# Substitutions in a minibinder against a Mov34/MPN/PAD-1 family protein

The target is a Mov34/MPN/PAD-1 family protein from Nitrososphaeria.

Target sequence: MSHLKIAIRVSQLIILNQTANLSNPYESCALLLGSKKENLFEIKEVIPMNNRDSSEVSFTMDEIELLKIYKYAESLNTSVVGIFHSHPSKPFPSETDKTFMEINPIPWLIKSTITEEMRCFIFSDSSRGKIDGIEEIEIVIVKD

Starting binder sequence: MKRRKERNYTPKQREVLAEMEKLFEEAERLGITDAEEIIYFMREKGLKYPNSPDAILEILDYV

Modelled complex:
């Protein structure tokens, strides 16, 4: 059973929902800092980010801002274990998202601001060649 | 325990890394060695996906 899961604490979920609501109808984004043990991704901190695109249908993160966050994560002995963004539509990766997911094969948390549904996806490992793509992983809500 | 080992990259990741290798060589020739300067250099050169986490990690490892 190599079933991937991501654990989100209730306090973290509140931050993510607030991030999405404040940016609506524009897509919002955040980085998820934490660690992975076996098949479980654990989030220790949520870092809301500016969407450089300021768009309802896409988002882009600034490279200098990313560098600072990666240095910060390193100083805490954590890593970037996920990417969050919101859609003013469906809670599924767009075609643009899928392009970026292939180069960022970590959990992608996607929230619909219309349905309030949040789902998580990851690009399948393609270590042995081309793979069919993206799979959904389980979200586990953890009480603080 | 070393976690920073060679990784199996996706085909898209390998494409980006190959482009970055060329730009790292050019940056070194020009004396560009700071991580932020390398980011600006690669952006100016039109590197695709310079804002991906894996690209940022490679820059940090290079410098």
């Amino acid at each position: 059973m190599s079933h991937l899961k991501i654990a989100i604490r209730v306090s973290q979920l509140i931050i993510l929902n607030q991030t999405a609501n404040l940016s609506n109808p524009y897509e919002s984004c955040a980085l998820l800092l934490g660690s992975k043990k076996e098949n479980l991704f654990e989030i220790k901190e949520v870092i809301p980010m500016n969407n450089r695109d300021s768009s309802e249908v896409s988002f882009t993160m600034d490279e200098i801002e990313l560098l600072k966050i990666y240095k910060y994560a390193e100083s805490l002995n954590t890593s970037v274990v996920g990417i969050f963004h919101s859609h003013p539509s469906k809670p599924f990766p767009s075609e643009t998202d899928k392009t970026f997911m292939e180069i960022n094969p970590i959990p992608w948390l996607i929230k619909s601001t219309i349905t309030e549904e949040m789902r998580c996806f990851i690009f399948s490992d393609s270590s042995r060649g081309k793979i069919d793509g993206i799979e959904e992983i389980e979200i586990v809500i953890v009480k603080d | 325990m070393k976690r920073r080992k060679e990784r199996n990259y996706t085909p898209k990741q390998r494409e980006v890394l190959a482009e970055m290798e060329k730009l790292f060589e050019e940056a070194e020739r020009l004396g560009i060695t700071d991580a932020e300067e390398i980011i600006y250099f690669m952006r100016e050169k039109g590197l695709k996906y310079p804002n991906s986490p894996d690209a940022i990690l490679e820059i940090l490892d290079y410098v």

All structures and outcomes here come from computation, not from experiment.

## Mutant 1

Predicted binding is reduced after L to D at position 60, in the binder's third helix. Neither the start nor this mutant can be placed reliably on the target, so contacts cannot explain the drop. The start remains the running best.

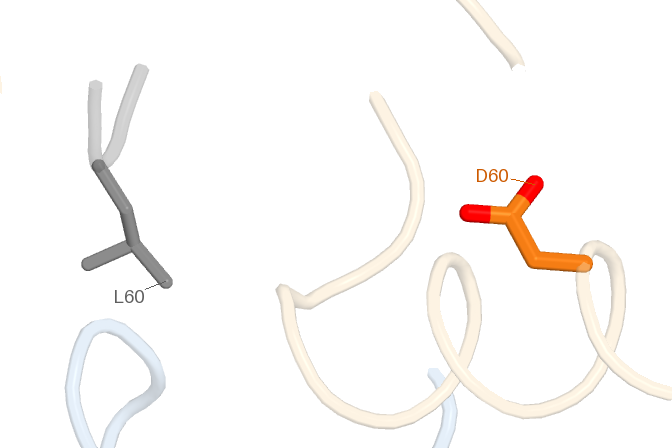
L to D at position 60, with the old binder laid onto the new pose: old side chain gray, new one orange, and no target residue (otherwise blue) near enough to draw. The close-ups each come from a single predicted structure, whose polar contacts are dashed; the discussion ignores those that don't recur across predictions.

## Mutant 2

Per the model, S to Q at position 52 moves binding neither clearly up nor down. With either residue in this loop, the binder lacks a convincing placement. The substitution is set aside.

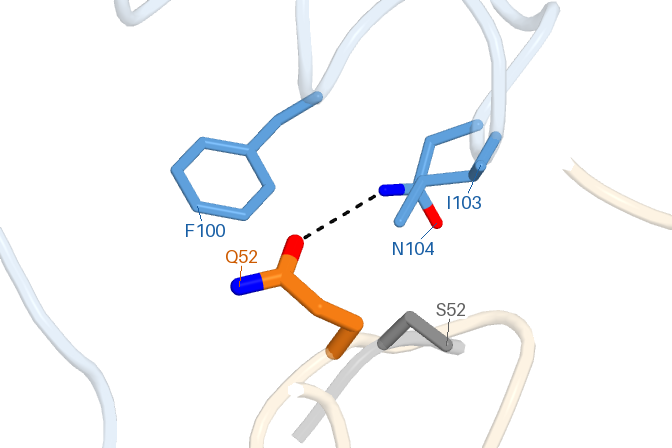
S to Q at position 52, with target F100, I103 and N104.

## Mutant 3

Carrying D to F at position 54, the binder is predicted to bind far better than the running best. It now docks in a defined way, with F54 in helix 3 resting against target I103 and making a backbone hydrogen bond to target N104. A nonpolar ring probably suits that isoleucine better than a carboxylate, which is costly to remove from water. This mutant becomes the running best.

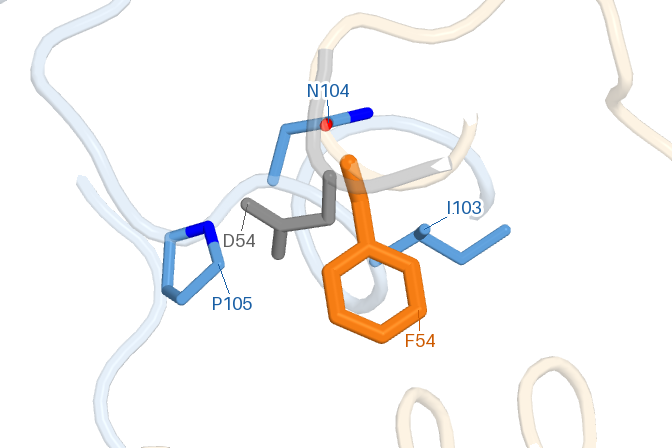
D to F at position 54, with target I103, N104 and P105.

## Mutant 4

After A to G at position 35, N to V at position 51 and P to W at position 53, predicted binding is greatly reduced. Binder G35, in helix 2, nearly lets go of target L67, and V51 in the loop leaves target T60 and E63. In helix 3, W53 gives up target M61 and reaches target L31 and W108. New contacts need not mean a better interface, though no single substitution can be blamed.

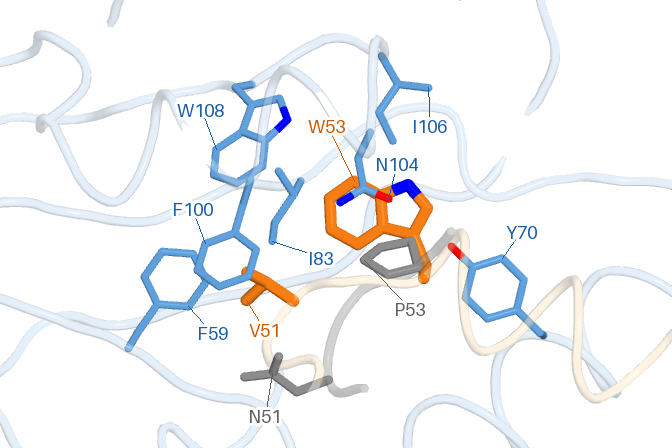
P to W at position 53 and N to V at position 51, with target residues including Y70, I83, N104 and W108.

## Mutant 5

With K to R at position 12, N to D at position 51 and P to E at position 53, modelled binding moves sharply downward. Binder K12, in helix 1, lies against target E102 and I103 in the running best, but the mutant has no dependable placement. Possibly D51 repels target E63, while E53 brings charge to the largely nonpolar patch of target M61, Y70 and I83.

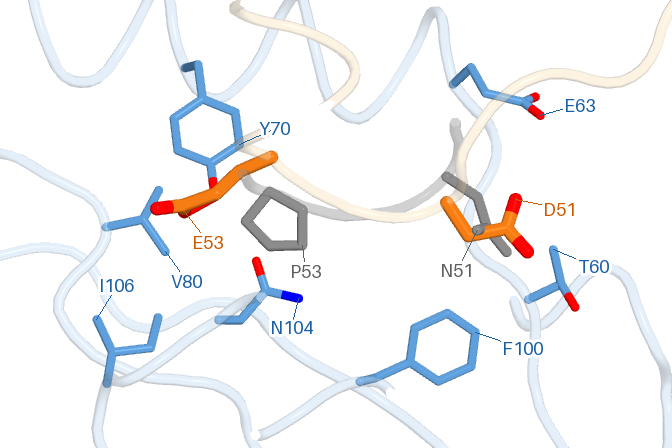
P to E at position 53 and N to D at position 51, with target residues including T60, E63 and Y70.

## Mutant 6

Carrying Q to R at position 13, I to M at position 56 and L to Y at position 60, the binder is expected to bind far worse. Docking becomes uncertain. In the running best, binder Q13 hydrogen-bonds to the backbone of target I103, while I56 and L60 share target L67. The longer or bulkier replacements may not fit these places.

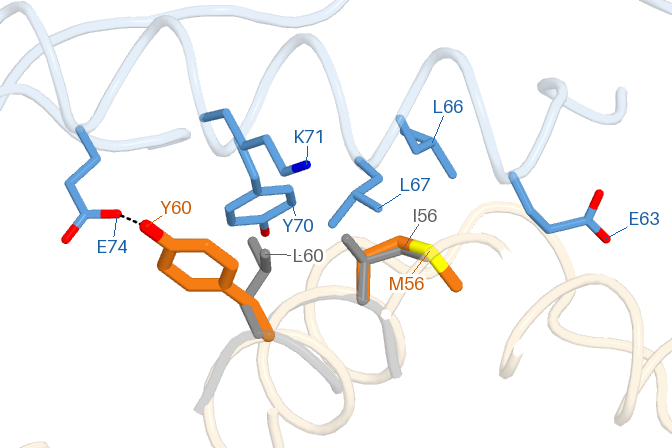
I to M at position 56 and L to Y at position 60, with target E63, L66, L67, Y70, K71 and E74.

## Mutant 7

After E to M at position 36, Y to W at position 49 and L to F at position 60, computed binding is much reduced. The original residues touch target I64 (from E36), target T99, F100 and I103 (from Y49), and target L67 and K71 (from L60). The mutant has no reliable docking, so added hydrophobicity is no guarantee of improvement.

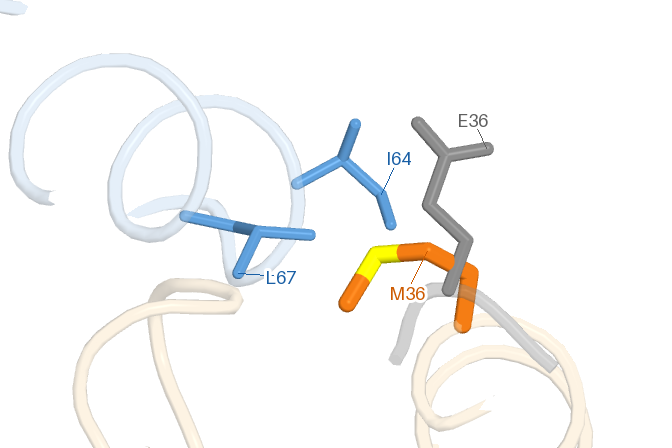
E to M at position 36, overlaid on the earlier pose, with target I64 and L67.

## Mutant 8

Per the model, F to I at position 54 moves binding downward. Binder I54 still touches target I103 but loses the backbone hydrogen bond to target N104, although binder N51 gains a bond to the backbone of target M61. Being nonpolar is apparently not enough at position 54.

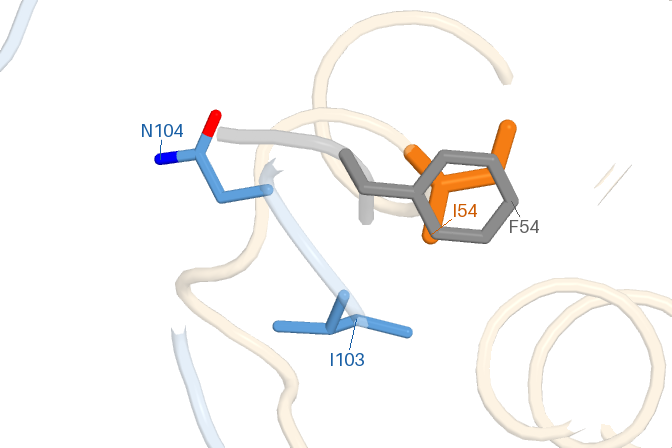
F to I at position 54, with target I103 and N104.

## Mutant 9

Carrying I to K at position 39, Y to S at position 40 and P to F at position 50, the binder is predicted to bind far worse. No trustworthy complex emerges. Binder I39 and Y40 normally cover target I64 from helix 2, and P50 meets target E63. Losing that nonpolar cover plausibly contributes.

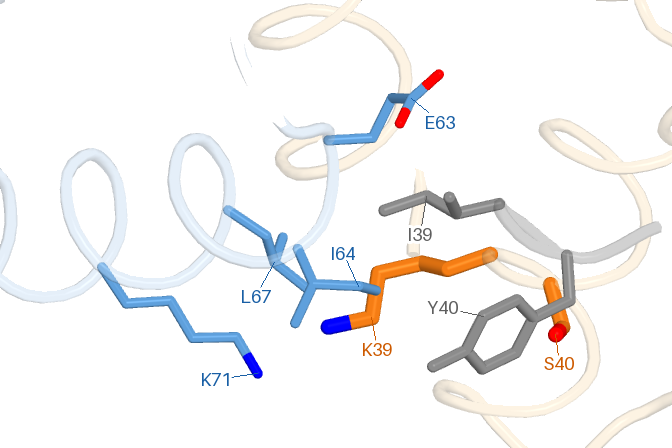
I to K at position 39 and Y to S at position 40, overlaid on the earlier pose, with target E63, I64, L67 and K71.

## Mutant 10

Predicted binding is greatly reduced after N to G at position 51. Where binder N51 sits against target T60 and E63, glycine only grazes target T99 and F100. The binder shifts and makes some new contacts, but its K12 leaves target E102 and I103, and its Q13 loses the bond to target I103. The asparagine side chain seems to help hold the whole binder in register.

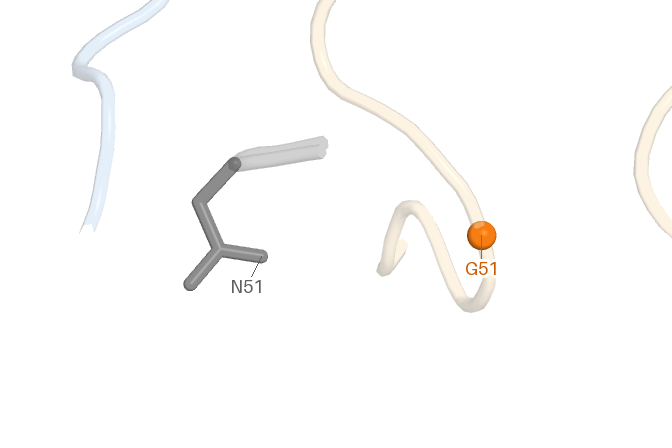
N to G at position 51, with the old binder laid onto the new pose and no target residue near enough to draw.

## Mutant 11

With L to A at position 57, modelled binding moves upward. Both side chains touch target Y70 from helix 3, so the contacts leave the gain unexplained; leucine may simply fit awkwardly beside the ring. The running best now carries F54 and A57.

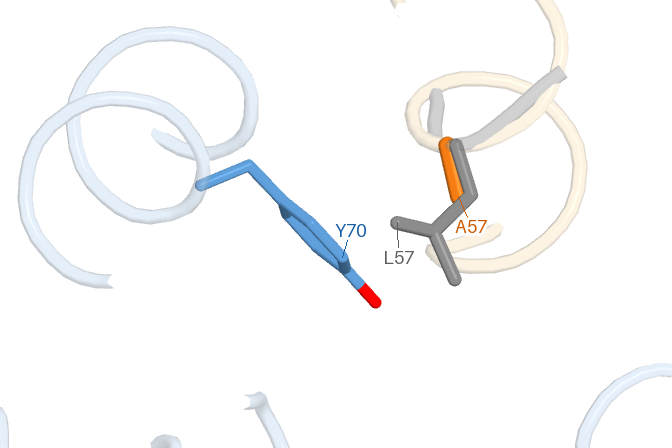
L to A at position 57, with target Y70.

## Mutant 12

Carrying F to L at position 54, the binder is expected to bind far worse than the running best. L54 keeps both the contact with target I103 and the backbone bond to target N104. Binder S52, however, loses its bond to target N104, while N51 gains one to the backbone of target M61. Taken with the isoleucine result, this suggests that the flat ring matters.

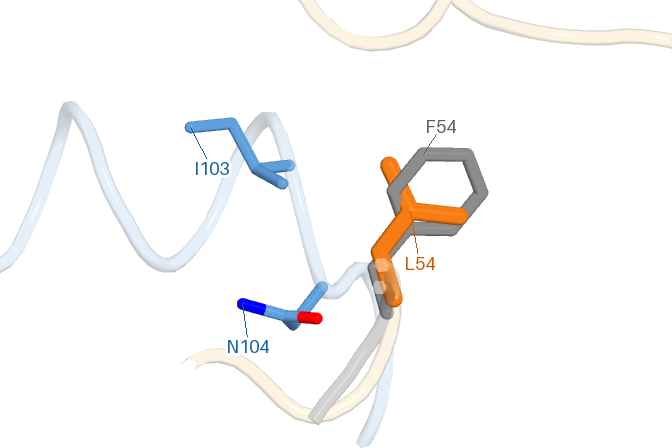
F to L at position 54, with target I103 and N104.

## Mutant 13

After R to K at position 7, P to V at position 53 and I to L at position 56, computed binding is much reduced. Binder position 7 has no lasting contact either way, and V53 trades target M61 for target V80. Whereas I56 spans target E63, L66, L67 and Y70, its replacement keeps only L66. Even these mild substitutions appear, together, to unseat helix 3.

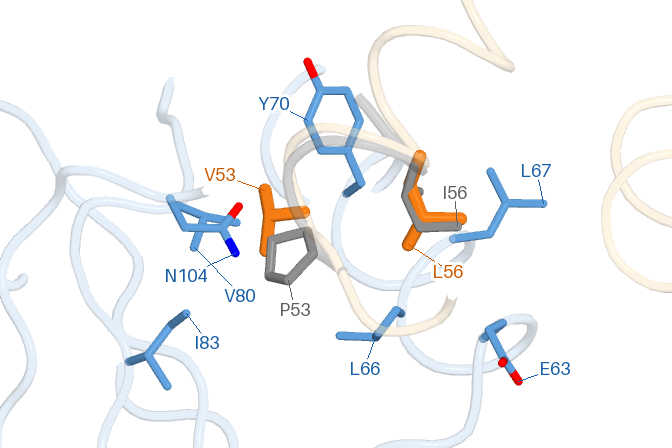
P to V at position 53 and I to L at position 56, with target residues including L66, L67, Y70 and V80.

## Mutant 14

Per the model, R to N at position 43 moves binding steeply downward. Binder R43 forms a salt bridge from helix 2 to target E63, and with the short, neutral asparagine the docking becomes unreliable. Since this substitution stands alone, it suggests that the charge pair is an anchor.

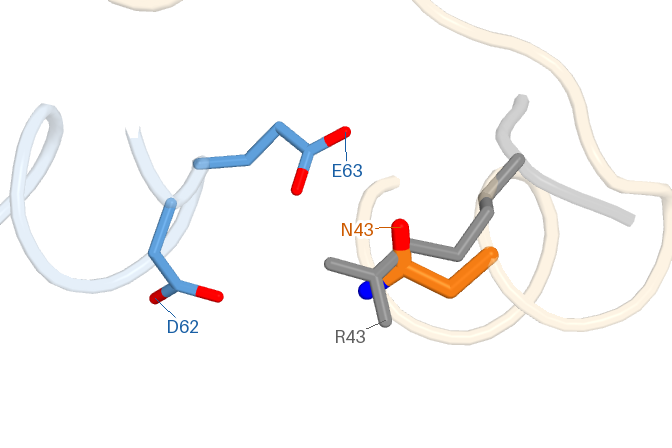
R to N at position 43, overlaid on the earlier pose, with target D62 and E63.

## Mutant 15

Carrying F to W at position 54, the binder is predicted to bind worse. W54 keeps the same contacts with target I103 and N104, so they do not explain the loss. The site may prefer phenylalanine's particular size and shape over aromatic character in general.

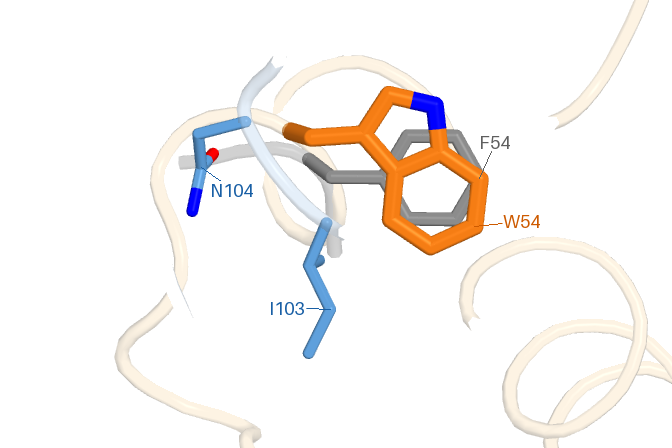
F to W at position 54, with target I103 and N104.

## Mutant 16

After T to K at position 10, P to N at position 11 and N to K at position 51, predicted binding is greatly reduced. Binder K10 still touches target F123 but lacks threonine's hydrogen bond to the backbone of target E102. N11 loses a marginal contact, and K51 keeps target T60 but loses target E63 despite their opposite charges. The effects cannot be separated.

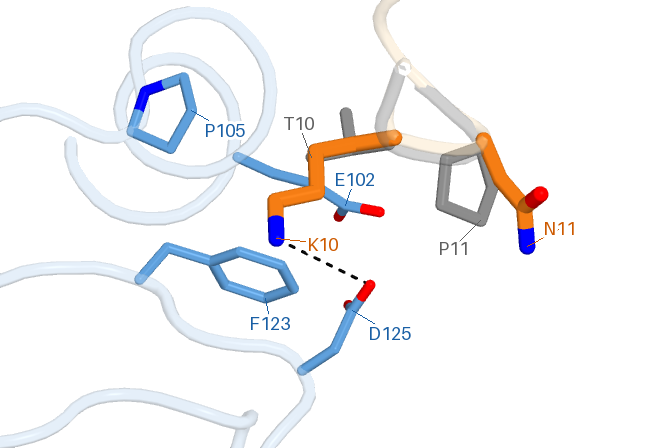
T to K at position 10 and P to N at position 11, with target E102, P105, F123 and D125.

## Mutant 17

With T to D at position 10, modelled binding moves far downward. This loop residue leaves target E102 and F123 and sits near target D125, where like charges probably repel. Binder K12, S52 and A57 also lose interactions, suggesting that T10 steadies more than its own corner.

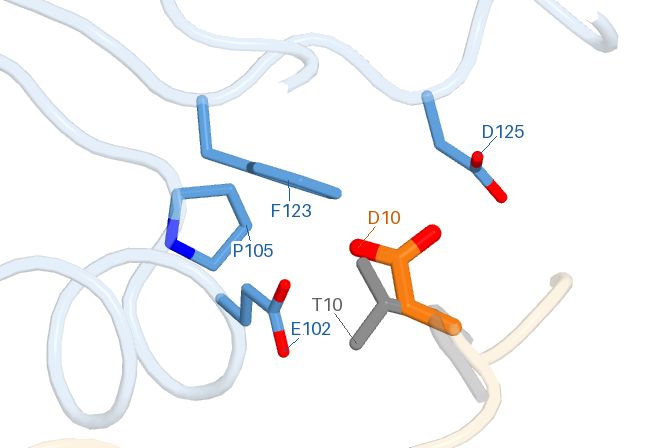
T to D at position 10, with target E102, P105, F123 and D125.

## Mutant 18

Carrying R to K at position 43, P to A at position 53 and L to G at position 60, the binder is expected to bind far worse. It has no credible placement. Lysine keeps the charge but may not reach target E63 as arginine does, and both A53 and G60 offer less surface to target Y70. Any of these could contribute.

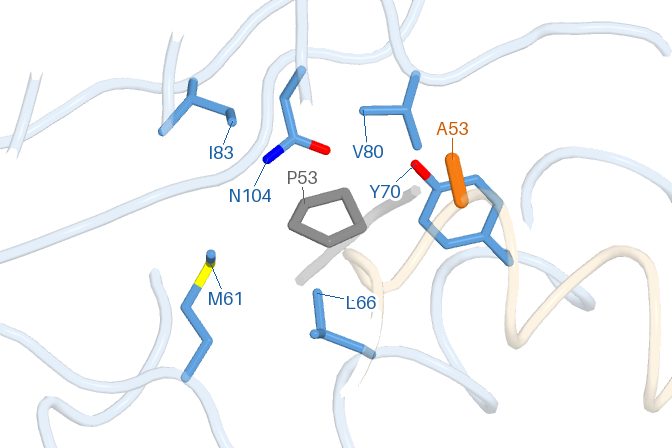
P to A at position 53, overlaid on the earlier pose, with target residues including M61, L66, Y70 and N104.

## Mutant 19

After M to L at position 1, S to Q at position 52 and A to Q at position 57, predicted binding is improved. Binder position 1 still has no lasting contact, and Q57 stays against target Y70. Q52 keeps serine's hydrogen bond to target N104 and also reaches target F100 and I103. Binder N51 gains hydrogen bonds to target E63 and the backbone of target M61, while P50 leaves target E63.

Q52 is a plausible contributor, but it is not isolated here, and alone it made little difference to the start. All three substitutions are kept.

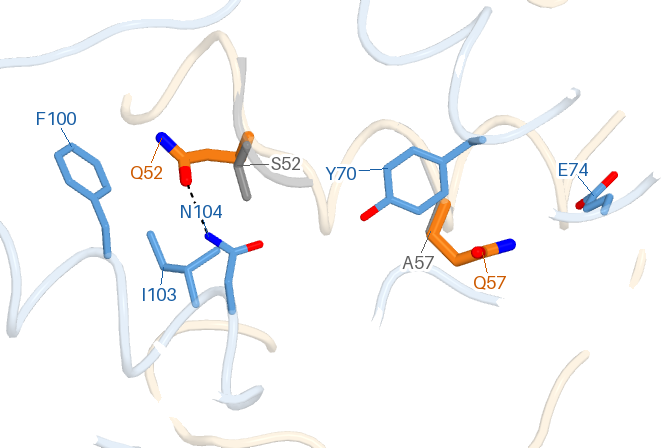
S to Q at position 52 and A to Q at position 57, with target Y70, E74, F100, I103 and N104.

## What this target wants from a binder

Mutant 19 is the best design overall, differing from the start by L1, Q52, F54 and Q57. It is predicted to bind far better than the start, with a confidently modelled interface.

Final binder sequence: LKRRKERNYTPKQREVLAEMEKLFEEAERLGITDAEEIIYFMREKGLKYPNQPFAIQEILDYV

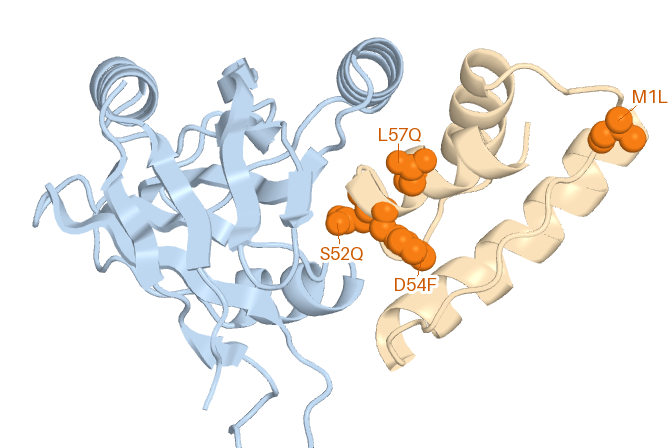
The final complex, with the target pale blue, the binder pale orange and side chains that differ from the start as orange spheres.

Around target E102, I103 and N104, the predictions favor nonpolar packing combined with hydrogen bonds. Binder position 54 does best with phenylalanine, ahead of aspartate, isoleucine, leucine and tryptophan. Binder T10, K12, Q13 and Q52 supply hydrogen bonds to this stretch.

At target D62 and E63, they favor the long, positive R43 of the binder, with its N51 bonding nearby. Along target I64, L66, L67 and Y70, they favor keeping binder I39, Y40, P53, I56 and L60, although that evidence comes mostly from combined substitutions. Binder position 57 does better with alanine than leucine and also accommodates glutamine.

The predictions argue against aspartate at binder positions 10, 54 and 60, glycine at 51 and asparagine at 43, and against reshaping several closely packed side chains at once.